The starting design was a helical minibinder of 73 residues, lying across the strands of a bacterial GNAT-family acetyltransferase.

Target: MTPMRQPTVFVTDSPEPDDVALISDGLDEFNVLKAGINDRRALAVLVRDPDTQRVVGGLTGRTSLGLLFVDLFYLPSELRGAGLGSEILRQAEDEGRRRGCRTAVLYTISFQAPEFYQRNGWQKFGEIPSNPPGPSRVFMTKDLTELPCRSGTRG

Starting design: SAMEKWARQLMKVADKLPPEQQAEFLSGFREQLARGVKDPEERKVVFAAIRVAQEYVRRQAERRARSGGGSSQ

Computed backbone of the complex, before any changes:
């Protein structure tokens, strides 16, 4: 195969689906060669209003190769402050554990309360500042193989 | 450059994960950023940086495979 001559590099905010698919397919091929497995599965923890039966919030993500990715997490303001967010996150983590995941990852924006994730046992493991200055991107991780530490706990 | 700074941070983050998970982390992060980064100039920088980090992880995986499989049976 002859190397490409003078490749063009460009940026877009509206990538064509086929262009995104090409990149995703190439990386999936690398993952299969590395691990010999393509085990990507969707995950969601949904909150349903018992009166209307409509989904009003929750968490979406996926698992692959022992990683749990938390993608979207939304809870209407009237449902916040009573521990529901922590329960949703715990259920996502538990499902990741059930699927054999060892590590969970997400990123958030610095004003979206990284403290919430920290209270739930997640740790910051990277941060990329904005340029120009503004909210940074905070990478959070949690080791799913560790049980919560409890004083006086018995097995 | 901004791209180089992003790439270095991504490589540092990936290196903190077990080797078998590093490529998948970058793939998943790319998918999240494709949805979340709206600014055209930031997107240009970020996706170029992800490509550099993916190549870094690929090279390390190849090195590990050669070292781990270097003994013949």
């Amino acid at each position: 195969m002859t190397p490409m001559r003078q490749p063009t590099v460009f940026v877009t905010d509206s990538p064509e689906p086929d262009d995104v698919a090409l990149i995703s397919d190439g990386l999936d091929e690398f993952n299969v060669l590395k691990a010999g497995i393509n085990d990507r599965r969707a995950l969601a923890v949904l909150v349903r209003d018992p009166d209307t039966q409509r989904v009003v919030g929750g968490l979406t993500g996926r698992t692959s190769l022992g990683l749990l990715f938390v993608d979207l997490f939304y809870l209407p303001s009237e449902l916040r402050g009573a521990g529901l967010g922590s329960e949703i996150l715990r259920q996502a983590e538990d499902e990741g554990r059930r699927r054999g995941c060892r590590t969970a990852v997400l990123y958030t924006i610095s004003f979206q309360a990284p403290e919430f994730y920290q209270r739930n046992g997640w740790q910051k493991f990277g941060e990329i500042p904005s340029n120009p200055p503004g909210p940074s991107r905070v990478f959070m991780t949690k080791d799913l193989t560790e049980l919560p530490c409890r004083s006086g706990t018995r097995g | 450059s901004a791209m180089e700074k992003w790439a270095r941070q991504l490589m540092k983050v990936a290196d903190k994960l077990p080797p078998e998970q590093q490529a998948e982390f970058l793939s998943g992060f790319r998918e999240q950023l494709a949805r979340g980064v709206k600014d055209p100039e930031e997107r240009k920088v970020v996706f170029a940086a992800i490509r550099v980090a993916q190549e870094y992880v690929r090279r390390q995986a190849e090195r590990r495979a050669r070292s781990g499989g270097g003994s013949s049976q």

Helix 1 rested on target Phe125 and Ile128. Helix 2 covered a hydrophobic patch and formed salt bridges with target Arg40, Arg62 and Asp71, while helix 3 reached target Arg137. All structures, and the effects of all changes, were inferred by computation rather than measured.

## Variant 1: Q21T/L33E

Binder Gln21 touched target Leu67, and Leu33 touched target Tyr107. Our model suggested that Q21T/L33E greatly enhanced recognition, making this the running best. Thr21 kept its predecessor's contact, while Glu33 hydrogen-bonded to target Tyr107 and paired with Arg137. These bonds may have helped, although the whole pose also shifted.

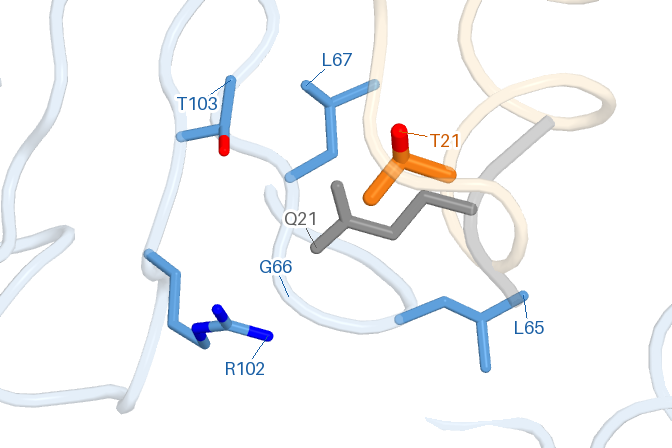
Q21T near target Leu65 and Leu67, with the old side chain gray, the new orange and target residues blue. Dashes in these pictures mark polar contacts in a single prediction; the text counts only contacts that most of the models share.

## Variant 2: W6F/V13F/E33L

Binder Trp6 met target Ile128 and Arg137, Val13 met target Phe125 and Phe139, and Glu33 held target Tyr107 and Arg137. The changes strengthened the predicted interaction and were kept. In a shifted pose, Phe13 spanned target Val105, Phe125 and Thr141, while Phe6 and Leu33 reached target Phe139. Broader hydrophobic contact probably outweighed the lost salt bridge.

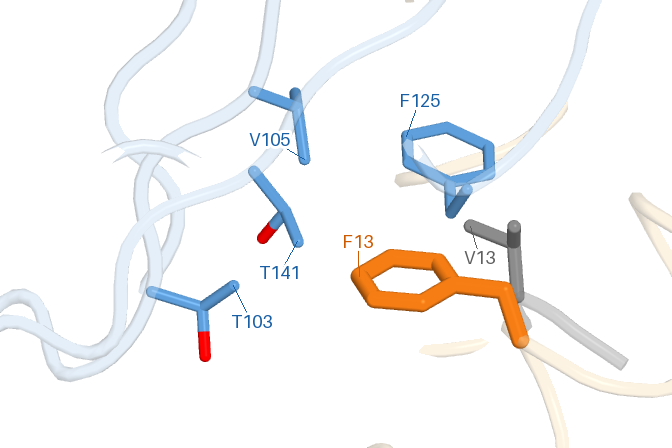
V13F near target Val105, Phe125 and Thr141, with the old binder overlaid on the new pose.

## Variant 3: T21F/G28I

Binder Thr21 bonded to the backbone of target Leu65, and the Gly28 backbone to target Arg62. Carrying T21F/G28I, the binder was predicted to bind far more weakly than the running best. Both hydrogen bonds disappeared, and Ile28 pressed against target Arg40, Arg62 and Phe69, perhaps obstructing the helix's approach.

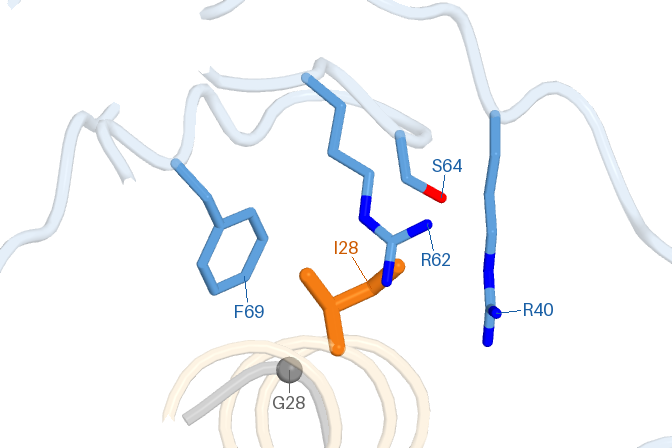
G28I beside target Arg40, Arg62 and Phe69.

## Variant 4: G28V/Q32N/R51H

Binder Gly28 bonded to target Arg62 and Gln32 to the backbone of target Val70; Arg51 had no consistent partner. The modelled grip loosened. Val28 met target Phe69, Asn32 bonded to target Arg62 and Asp71, and His51 remained unengaged. Losing both backbone hydrogen bonds was a plausible cause.

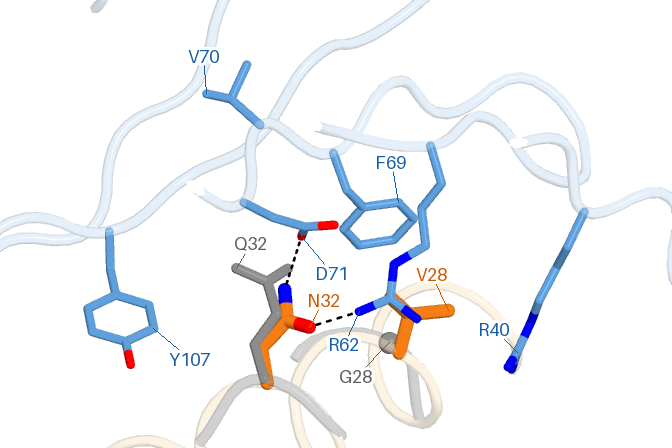
Q32N and G28V near target Arg62, Phe69 and Asp71.

## Variant 5: T21Q/F29M

Binder Thr21 engaged target Leu65 and Leu67, while Phe29 lay among target Val105, Leu106, Tyr107, Phe125 and Phe139. The model suggested that T21Q/F29M enhanced recognition, and both changes were carried forward. Gln21 kept the same partners, Met29 touched target Phe69 and Phe139, and binder Gln32 gained a bond to target Arg62. Flexible methionine may have let the helix settle better.

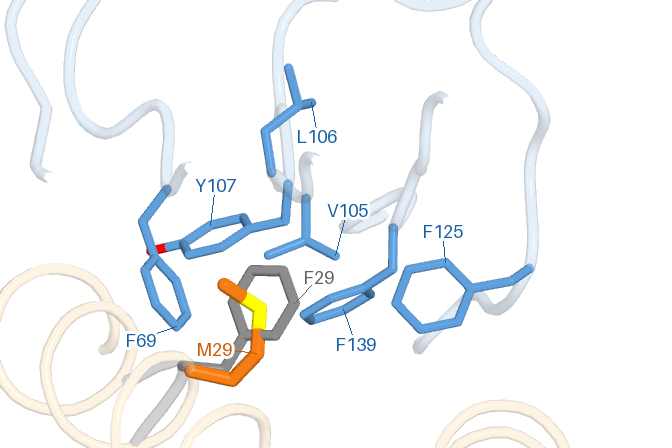
F29M among target Phe69, Tyr107 and Phe139.

## Variant 6: F13S/Q21V/Q32H

Binder Phe13 covered target Val105, Phe125 and Thr141, while Gln21 and Gln32 bonded to the target's backbone. Together, the changes greatly weakened the predicted interaction. The pose moved, Ser13 touched target Phe125 and Phe139, and Val21 and His32 lacked the backbone bonds. A bond from His32 to target Asp71 apparently could not compensate.

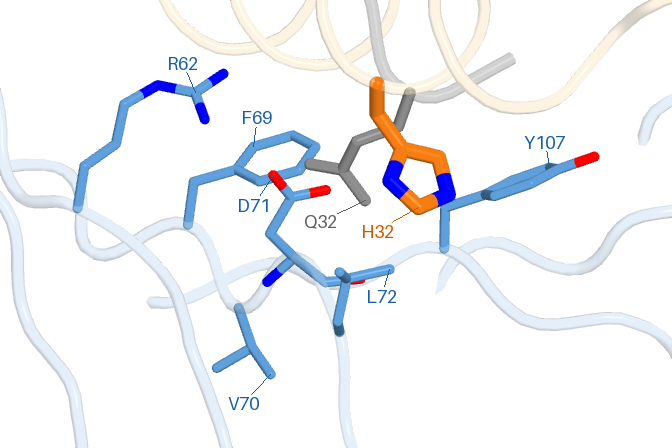
Q32H near target Val70, Asp71 and Tyr107.

## Variant 7: Q9K/Q32E

Binder Gln9 and Gln32 bonded to the backbones of target Glu127 and Val70, respectively. With Q9K/Q32E, predicted binding fell below the running best. Both bonds were lost. Glu32 paired with target Arg62 but sat near Asp71, where repulsion probably offset the attraction.

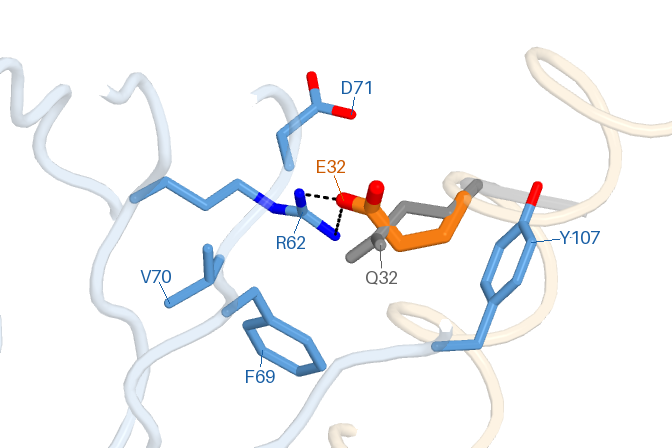
Q32E near target Arg62 and Asp71.

## Variant 8: Q21F/E31W/Q32D

Binder Glu31 paired with target Arg40 and Arg62, while the two glutamines held the target's backbone. The computed grip loosened sharply. Phe21 lay against target Leu65, Trp31 gave up both salt bridges, and Asp32 paired with target Arg62 close to acidic Asp71. Poorer charge matching likely contributed.

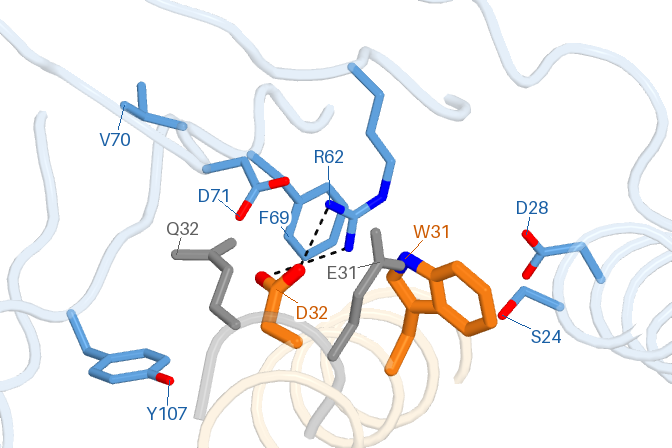
Q32D and E31W near target Asp28, Arg62 and Asp71.

## Variant 9: F13I/G36L

Binder Phe13 spanned target Val105, Phe125 and Thr141, and the Gly36 backbone bonded to target Arg137. Modelling suggested that F13I/G36L severely hindered recognition. Ile13 reached only target Phe125, and Leu36 traded the bond for contact with target Tyr107. Either loss could have mattered.

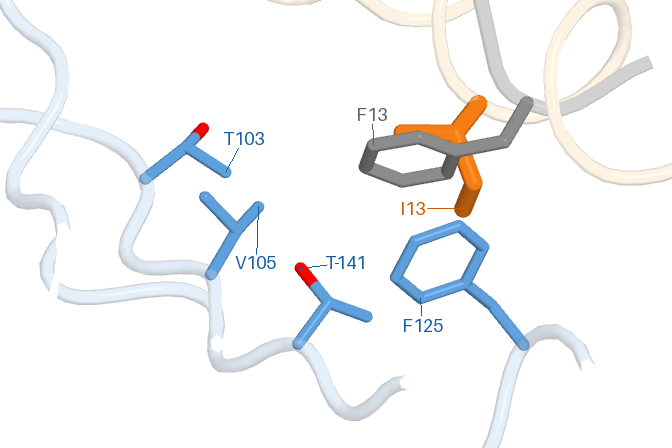
F13I beside target Val105, Phe125 and Thr141.

## Variant 10: E24D/L33F/E42N

Binder Glu24 engaged target Ser64, Leu65 and Leu67, Leu33 touched target Tyr107 and Phe139, and Glu42 paired with target Arg137. The predicted interaction became much weaker. Phe33 kept the same neighbours, but Asp24 missed target Leu67, and Asn42 exchanged the salt bridge for a backbone bond to target Asn131. Lost reach and charge were plausible causes.

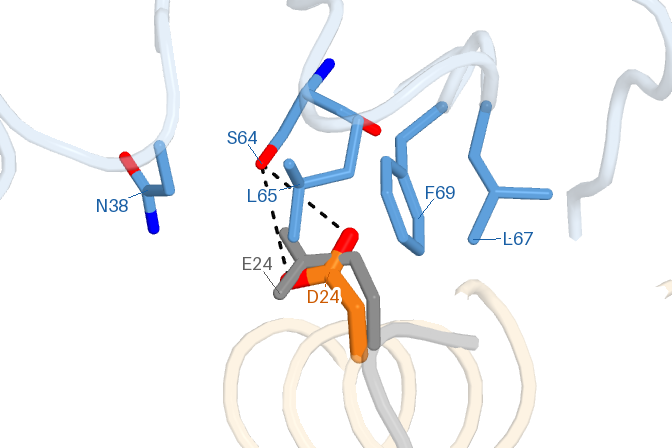
E24D near target Ser64 and Leu67, with the old binder overlaid on the new pose.

## Variant 11: F13V/E24R/E31D

Binder Phe13 covered the patch around target Phe125, Glu24 bonded to target Ser64, and Glu31 bridged target Arg40 and Arg62. Carrying these changes, the binder was greatly impaired in predicted binding. Arg24 preserved the old contacts, but Val13 retained only target Phe125 and Asp31 scarcely reached the arginines, suggesting that both were too short.

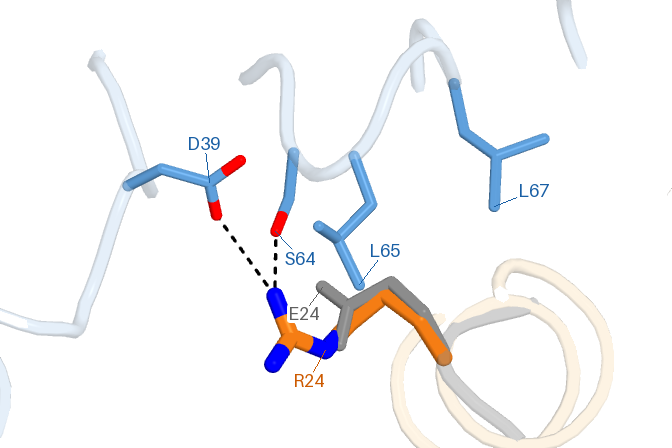
E24R near target Ser64 and Leu65, with the old binder overlaid on the new pose.

## Variant 12: R35Y/V37D

Binder Arg35 paired with target Asp71, close to Arg62, and Val37 rested on target Arg137. The modelled grip slackened. Asp37 formed a salt bridge with target Arg137, but Tyr35 found no lasting contact. The new ion pair apparently did not replace the old.

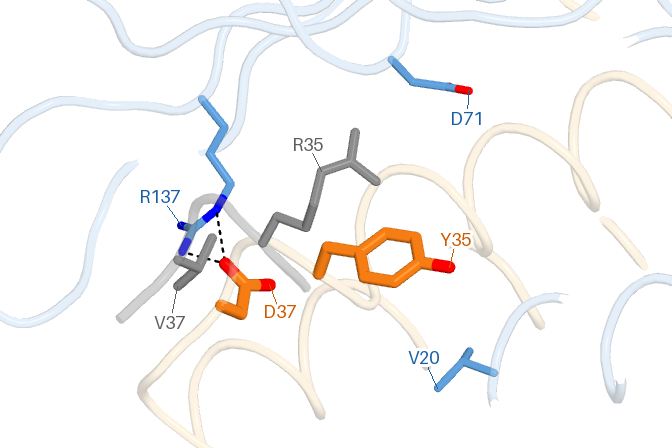
R35Y and V37D with target Asp71 and Arg137.

## Variant 13: F25L/V37A

Binder Phe25 touched target Val105 and Phe125, and Val37 touched target Arg137. Our model suggested that F25L/V37A hindered recognition. Leu25 retained only target Val105, and Ala37 merely grazed target Tyr107. The smaller side chains probably buried less surface.

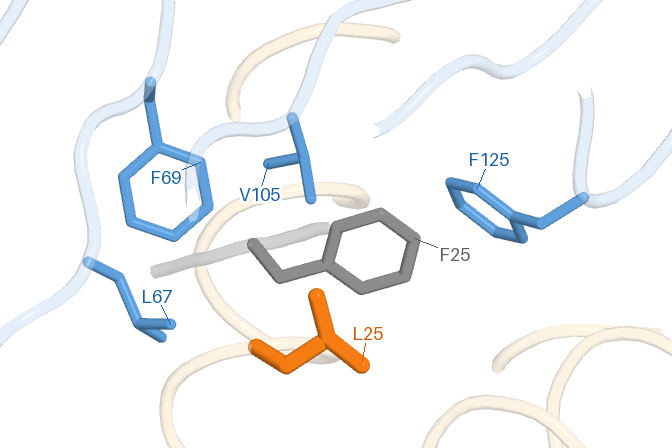
F25L near target Val105 and Phe125.

## Variant 14: F13A/E20L/E42D

Binder Phe13 lay over target Val105, Phe125 and Thr141, Glu20 brushed target Leu65, and Glu42 paired with target Arg137. These changes weakened the predicted interaction. Ala13 kept only target Phe125, Leu20 had no regular partner, and Asp42 bonded to the backbone of target Asn131. The missing ring and salt bridge offered likely explanations.

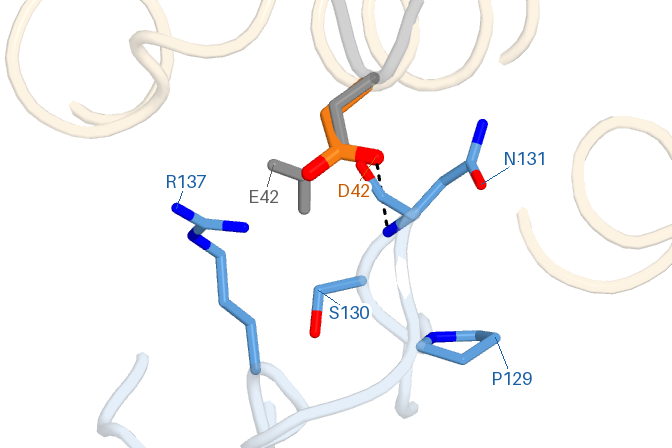
E42D near target Ser130, Asn131 and Arg137.

## Variant 15: L17K/M29I/E42S

Binder Leu17, in a loop, touched target Thr103; Met29 met target Phe69 and Phe139, and Glu42 held target Arg137. With these changes, expected binding dropped far below the running best. The pose shifted, Lys17 bonded to target Thr103, Ile29 met target Val105 instead, and Ser42 lacked the salt bridge. The cost may have been spread across the rearranged interface.

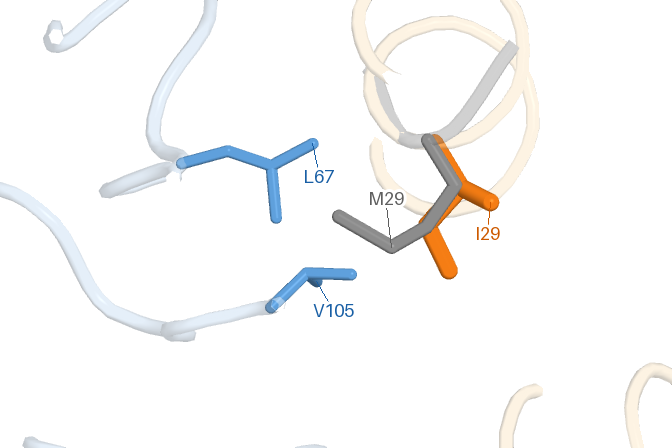
M29I near target Leu67 and Val105, with the old binder overlaid on the new pose.

## Variant 16: R35Y/G36V

Binder Arg35 paired with target Asp71, and the Gly36 backbone bonded to target Arg137. The predicted grip loosened greatly. Tyr35 was disengaged, and Val36 leaned on target Tyr107 without the backbone bond. Losing both polar anchors probably unsettled the end of helix 2.

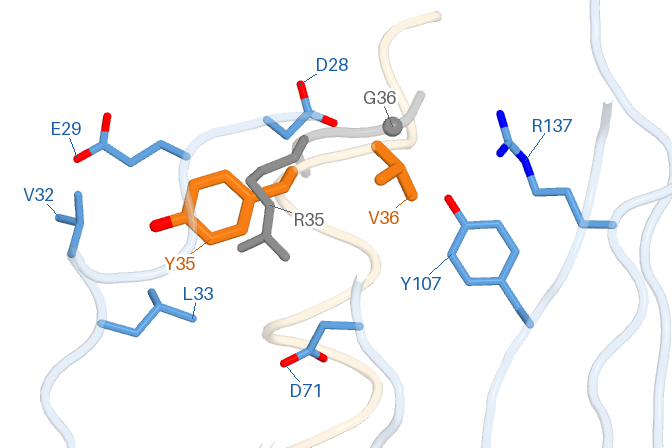
G36V and R35Y with target Asp71, Tyr107 and Arg137.

## The resulting design

The best design overall was variant 5, predicted to bind far better than the start. Its net changes were W6F/V13F/F29M, since positions 21 and 33 had reverted.

Final design: SAMEKFARQLMKFADKLPPEQQAEFLSGMREQLARGVKDPEERKVVFAAIRVAQEYVRRQAERRARSGGGSSQ

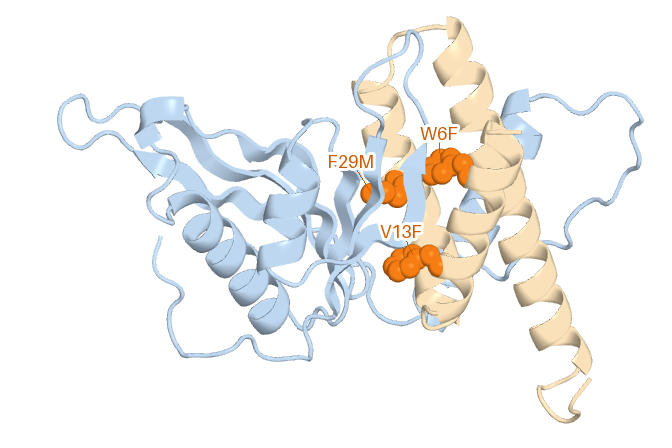
The final complex, with the target pale blue, the binder pale orange and side chains that differ from the start as orange spheres.

## What the target wanted

The predictions favored a hydrophobic binder face of Phe6, Phe13, Phe25, Met29 and Leu33 over the target's strands. Every variant that shrank Phe13 fared worse, although no change was tested alone, so individual contributions remained inferences.

Around that face, they favored binder glutamines at 9, 21 and 32 to bond with the target's backbone, and Glu24 against target Ser64. Long charged side chains completed the rim: Glu31 for target Arg40 and Arg62, Arg35 for target Asp71, and Glu42 for target Arg137.

The predictions argued against bulk in place of binder Gly28 or Gly36, an acid at position 32 beside target Asp71, and shortening or neutralizing the side chains that formed those salt bridges.